Student: The target is a FABP family protein from Prymnesiaceae: METADAPPIASDGRLVGDWELVGCTSPEFAKRRGLTGLGAAPFTKLNRLHFSFTAEGRLVARETLDFFGRPVLMNELRGAVGFSEDGLSMQEQYLEADMGGQQNSPAFRSATATIAASVITSDGKLRLGRTTDGLLVFRKMAPGQLASFLADNLLPTDGGTYLGNPKWKGPVERAA

The starting minibinder is: SDDDIDDFKFDPDMSFEDQPDFIRRLYKRYEKMDPNSPNGKRLFRLLVKAHKILLPRFYNRIQREREQQ

The two are predicted to dock like this:
């Protein structure tokens, strides 16, 4: 894995697209159990974290949560990405969210996260970022891969909680 | 018999400390059912309803704890 000649993350166009968090050495990040902390709720586990960036600097983070081992809820946090003056650190600003099946959740508190020393590997497959106490590793997703994951695993919410994959054999809550 | 499923009534005013035990008891019962039976489907809907009501309370607790660190 070679990063010695990578451009500053602020000017690296390969940031645009979808990323999945696949590695974490930060004890504090792991202890948060996701961006909202809802992975620590009773009977709930963080399943996946996805981060999507546009060329215009928009950021959407998606946290998928399991309830009793099944992916039943996706929270979506929306905002923007900024960069440090040296272009090496990312600032992720989250301004609004859909949480717990509630669209534009009024309980959401805006939040900012800084990921220092961010770099994309020369093959474009991994993005590395430093937190205060560890490293985060993100894998680049193929175009359409995130949309397929969401379509396969979650039902659209209509103000309720997503209830599993359509192929799951348990009960499915009726739309409101 | 699963005829006593109605004995598991969710109380939205239940204290935060009692809520995991209620959900755990409800899940233990669900775990023993055929999930495609009418009672299995009804019980899972109760589980999801309880989780949906409790999740905002848990989020607010987490934000308070993060502010105090």
């Amino acid at each position: 894995m070679e990063t010695a000649d990578a451009p500053p993350i602020a000017s690296d166009g390969r940031l645009v697209g979808d990323w999945e968090l696949v590695g974490c050495t930060s004890p504090e990040f792991a202890k948060r159990r996701g961006l909202t902390g809802l992975g620590a709720a009773p009977f709930t586990k963080l399943n996946r974290l996805h981060f999507s960036f546009t060329a215009e600097g928009r950021l959407v983070a998606r946290e998928t949560l399991d309830f009793f081992g099944r992916p039943v809820l996706m929270n979506e946090l929306r905002g923007a990405v900024g960069f440090s003056e040296d272009g090496l650190s990312m600032q992720e600003q989250y301004l609004e969210a859909d949480m717990g099946g509630q669209q534009n959740s009024p309980a959401f508190r805006s939040a900012t996260a800084t990921i220092a020393a961010s770099v994309i590997t020369s093959d474009g497959k991994l993005r590395l970022g430093r937190t205060t106490d560890g490293l985060l590793v993100f894998r680049k997703m193929a175009p359409g891969q995130l949309a397929s994951f969401l379509a396969d695993n979650l039902l659209p919410t209509d103000g309720g909680t997503y209830l599993g994959n359509p192929k799951w054999k348990g009960p499915v809550e009726r739309a409101a | 018999s699963d005829d006593d499923i109605d004995d598991f009534k969710f109380d939205p005013d239940m204290s935060f400390e009692d809520q995991p035990d209620f959900i755990r008891r409800l899940y233990k019962r669900y775990e023993k059912m055929d999930p495609n039976s009418p009672n299995g489907k009804r019980l899972f809907r109760l589980l999801v309803k309880a989780h949906k009501i409790l999740l905002p309370r848990f989020y607010n607790r987490i934000q308070r704890e993060r502010e105090q660190q």

Where do they meet?

Tutor: The binder's second helix lies against target F43 and F68. Its third runs from target F67 past L38 to a patch including T36, M99, A107 and F108. All structures and binding outcomes here are computed rather than measured.

Student: The first candidate swaps binder P to F at position 20 and Y to W at position 59. Improvement or regression?

Tutor: A predicted regression. P20 touches target F43, while Y59 fills that patch and hydrogen-bonds to target R109's backbone. The candidate has no reliable placement, so the cause is unclear.

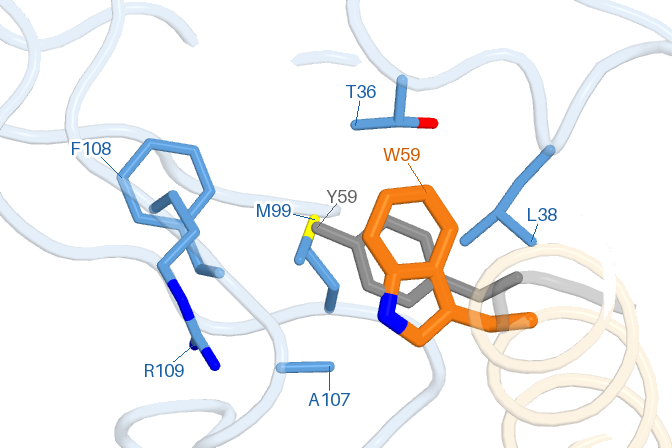
Y to W at position 59 near target T36, M99 and R109, with the old side chain gray, the new orange and target residues blue. Each close-up shows one of several predicted models, with close polar atoms joined by dashes; the text follows the consensus of the predictions, so the two can differ.

Student: Does L to H at position 47 weaken or strengthen the association?

Tutor: It weakens it in the prediction. Binder L47 rests against target F67. The new pose is uncertain, but polar histidine plausibly suits that greasy ring less well.

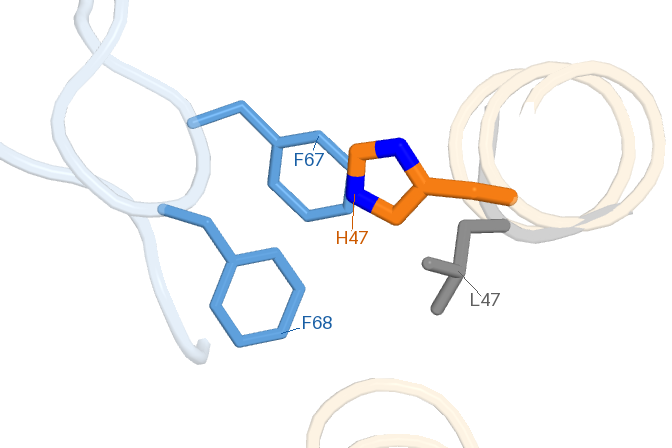
L to H at position 47, overlaid on the earlier pose, near target F67 and F68.

Student: True or false: P to E at position 20 changes binding very little.

Tutor: False; predicted binding improves greatly, making this the running best. Glutamate keeps target F43 and adds P42, while binder F16 gains target P42 and binder V48 gains target F67. No salt bridge appears, so better seating of the helices may be the reason.

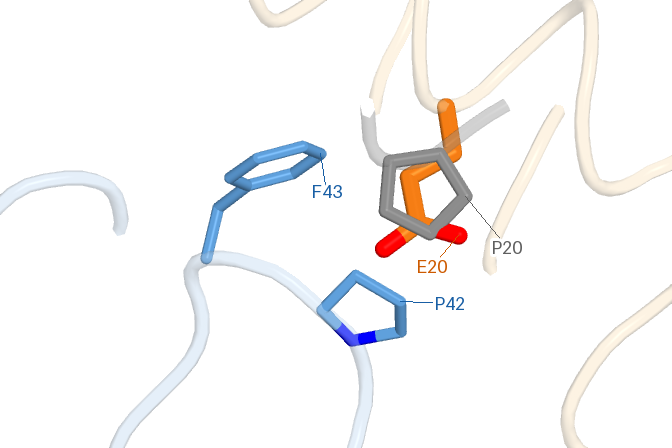
P to E at position 20 near target P42 and F43.

Student: How does the candidate with L to M at position 55 and Y to N at position 59 bind?

Tutor: More weakly than the running best, by prediction. Methionine adds target A41 and L73. Asparagine hydrogen-bonds to target S105 but gives up T36, M99, A107, F108 and R109. Losing the ring may outweigh the gains, though neither swap is isolated.

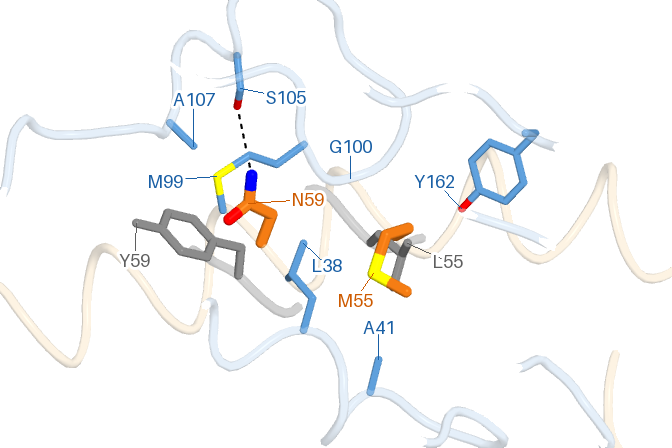
Y to N at position 59 and L to M at position 55 near target L38, A41 and S105.

Student: Is binding worse or better with E to Y at position 20 and Y to F at position 27?

Tutor: Much worse, the prediction says. Position 20 still touches target P42 and F43, and position 27 still meets target F68, so the contacts don't explain it.

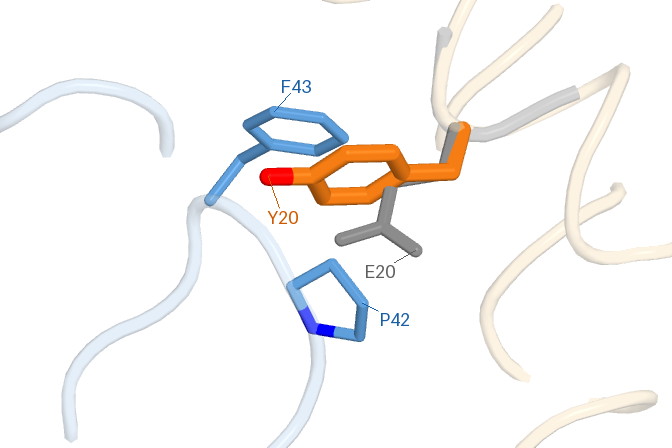
E to Y at position 20 near target P42 and F43.

Student: Rank F to V at position 16 against the running best.

Tutor: The running best is predicted to be far stronger. Valine loses phenylalanine's contact with target P42, and binder F58 loses target A40. Valine's branching near the backbone also suits helices poorly, which may matter more.

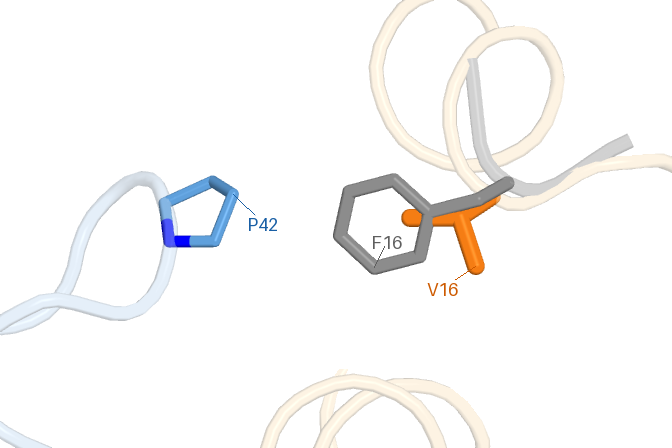
F to V at position 16 near target P42.

Student: Are H to I at position 51 and I to M at position 62 an improvement or a regression?

Tutor: A predicted improvement, and both carry forward. Isoleucine trades histidine's hydrogen bond to target T44 for nonpolar contact with T44 and L73, keeping F67, which plausibly suits this greasy surface. Position 62 still touches target G37. The pose shifts, and binder Y30 hydrogen-bonds to target R70. Neither swap earns the credit alone.

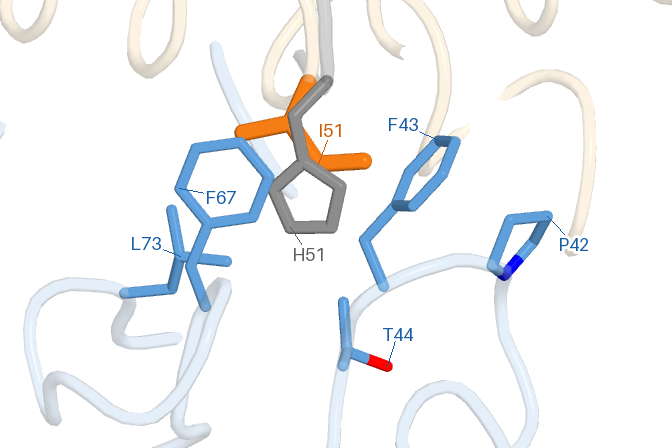
H to I at position 51 near target T44, F67 and L73.

Student: Does F to Y at position 16 weaken or strengthen the association?

Tutor: Neither, as modelled, so the running best stands. Tyrosine only grazes target P42, suggesting that phenylalanine's closer contact matters little.

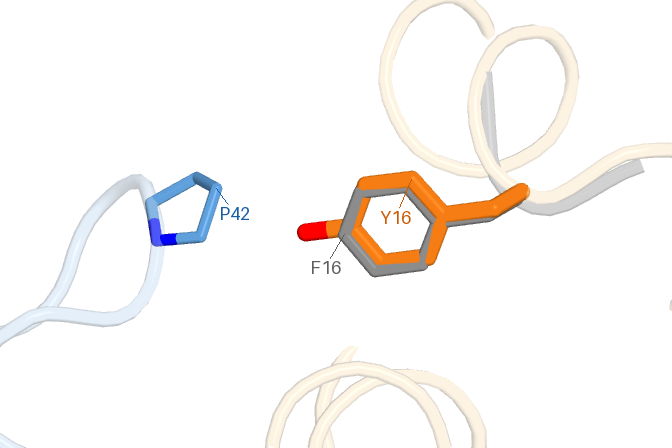
F to Y at position 16 near target P42.

Student: True or false: K to Y at position 52 with Y to W at position 59 changes little.

Tutor: False; predicted binding deteriorates. Y52 adds target L163 and exchanges a backbone hydrogen bond with target G101 for one to M74. In the shifted pose, W59 gains target L38 but loses F108 and the R109 bond. Tryptophan lacks tyrosine's hydroxyl and may fit less well, though it never appears alone.

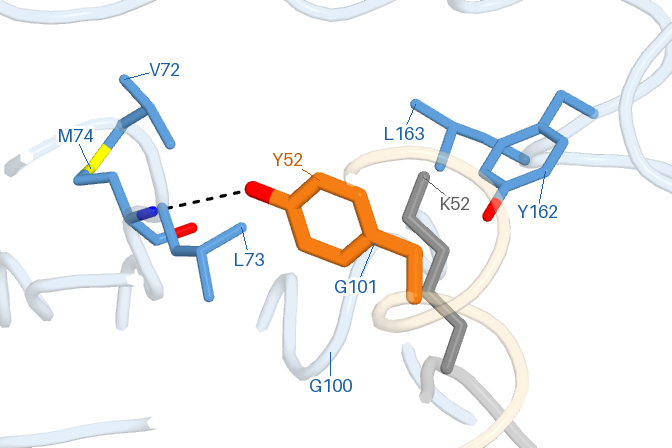
K to Y at position 52 near target M74, G101 and L163.

Student: How does the candidate with Y to I at position 30 and L to M at position 46 bind?

Tutor: Far more weakly, by prediction, with no dependable pose. Binder L46 has no lasting target contact, whereas isoleucine's side chain cannot replace Y30's hydrogen bond to target R70. That loss is a possible cause.

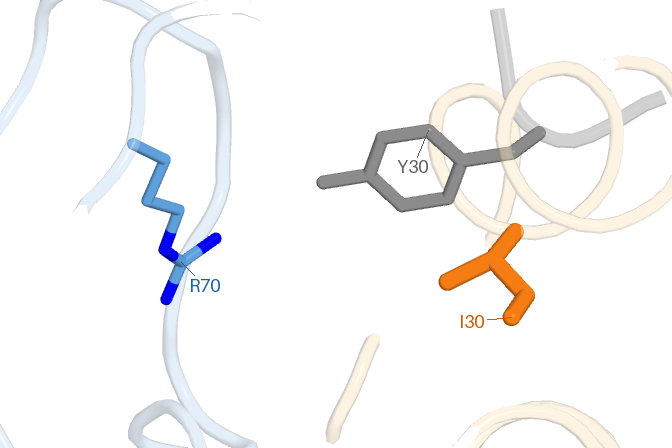
Y to I at position 30 near target R70.

Student: Worse or better with S to N at position 1 and Y to D at position 27?

Tutor: Much worse is the prediction, and the placement is again uncertain. Binder S1, in a loop, has no stable contact, but Y27 leans on target F68. A small, charged aspartate probably covers that ring poorly.

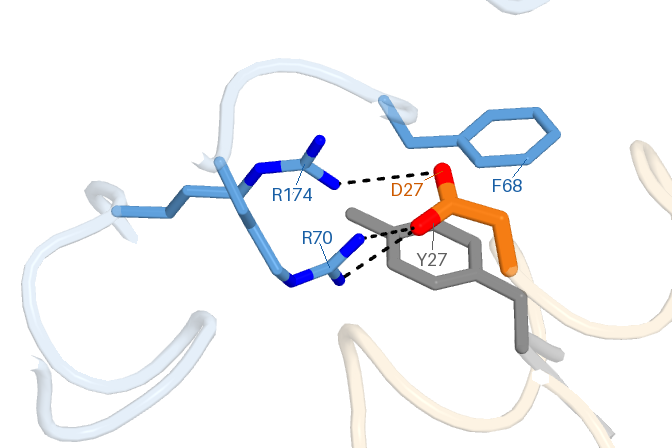
Y to D at position 27 near target F68 and R70.

Student: Rank D to T at position 2 with F to Y at position 44 against the running best.

Tutor: The running best leads by far in predicted binding. Position 2 stays unengaged. Binder F44 touches target F67, R70 and V72, whereas tyrosine meets only P71, and binder I51 and K52 lose target L73 as the pose moves. Perhaps the hydroxyl is hard to accommodate.

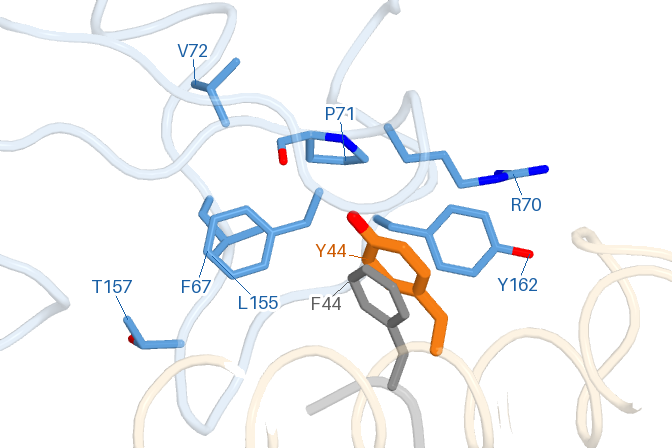
F to Y at position 44 near target F67, P71 and V72.

Student: Improvement or regression with S to N at position 1 and K to F at position 49?

Tutor: A large predicted regression. Neither position holds the target before or after, yet the binder shifts, Y30 and F44 lose target R70, and F44 also loses target V72. Why it shifts is unclear.

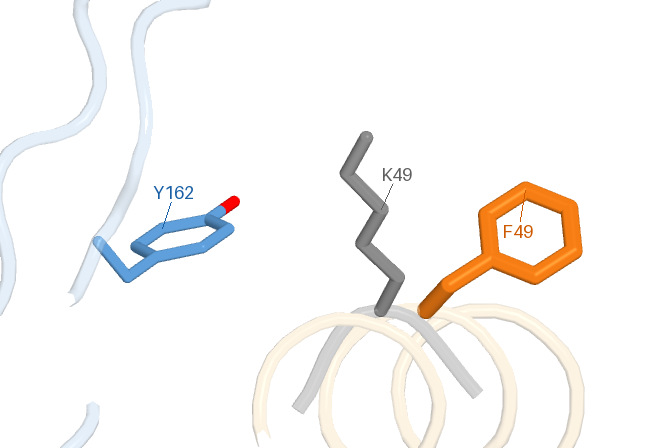
K to F at position 49 near target Y162.

Student: Do F to L at position 16 and F to W at position 44 weaken or strengthen the association?

Tutor: They strengthen it in the prediction, giving a new running best. Tryptophan keeps target F67, R70 and V72, perhaps covering them better with its broader ring. The pose shifts, bringing binder Y59 to target L38 and binder M62 to target A40. Leucine loses target P42, so that loss alone seems not to explain valine's result. The swaps' contributions can't be separated.

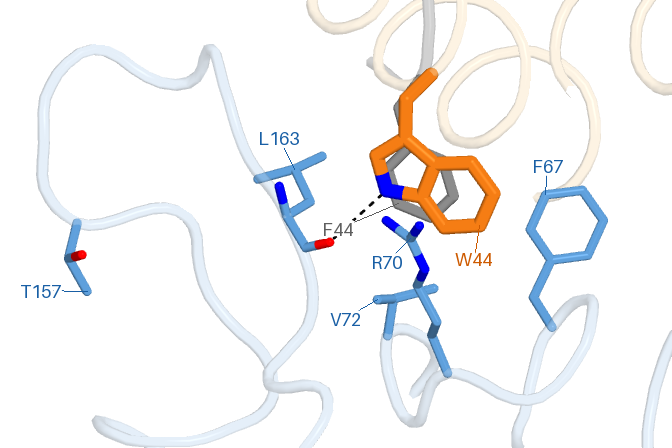
F to W at position 44 near target F67, R70 and V72.

Student: True or false: L to F at position 47 with M to F at position 62 changes little.

Tutor: False; predicted binding deteriorates sharply. F47 adds target F68 to F67, but F62 keeps only target G37, losing methionine's L38, A40 and A41. The binder moves, W44 leaves target F67, and Y30 loses its bond to target R70. Rigid rings may fit worse than these flexible chains.

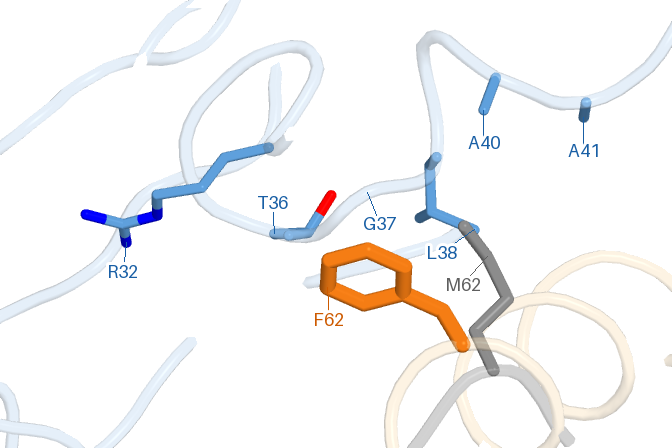
M to F at position 62 near target G37, L38 and A40.

Student: How does the candidate with S to D at position 1 and E to D at position 20 bind?

Tutor: Far more weakly, as computed. Position 1 remains unengaged and D20 still touches target F43, but binder I23 loses target F67 and binder W44 loses target V72. Aspartate keeps the charge, so glutamate's length or greater helix preference may matter, though the other swap could contribute.

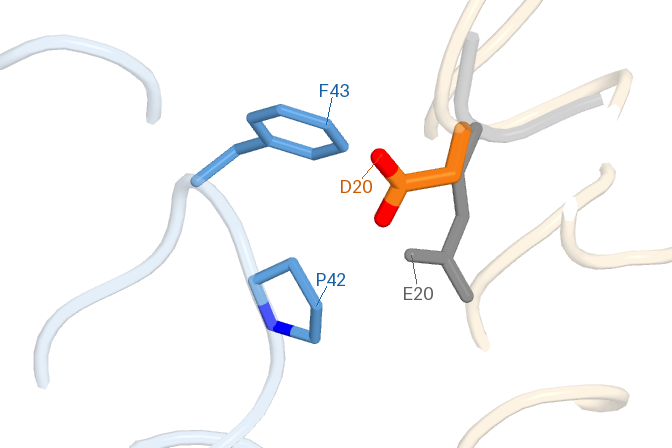
E to D at position 20 near target P42 and F43.

Student: Which design is best overall?

Tutor: The one carrying L16, E20, W44, I51 and M62, predicted to bind far better than the start: SDDDIDDFKFDPDMSLEDQEDFIRRLYKRYEKMDPNSPNGKRLWRLLVKAIKILLPRFYNRMQREREQQ

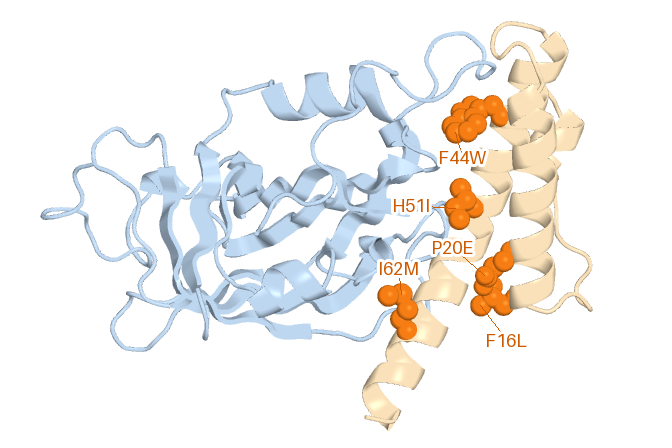
The final complex, with the target pale blue, the binder pale orange and changed side chains as orange spheres.

Student: What does this target want from a binder?

Tutor: The predictions favor nonpolar cover for target F67, from binder I23, W44, L47, V48 and I51, and an aromatic at position 27 against target F68. They favor tyrosines that can hydrogen-bond: binder Y30 to target R70, and binder Y59 to target R109's backbone while filling the neighbouring patch. Binder L55 and flexible M62 cover target L38, and position 20 prefers glutamate beside target F43, the clearest single-swap gain.

They disfavor histidine at binder position 47 and valine at 16. Less certainly, since these come in pairs, avoid aromatics or aspartate at 20, aspartate at 27, tyrosine at 44, phenylalanine at 47 or 62, and replacing Y30 or Y59.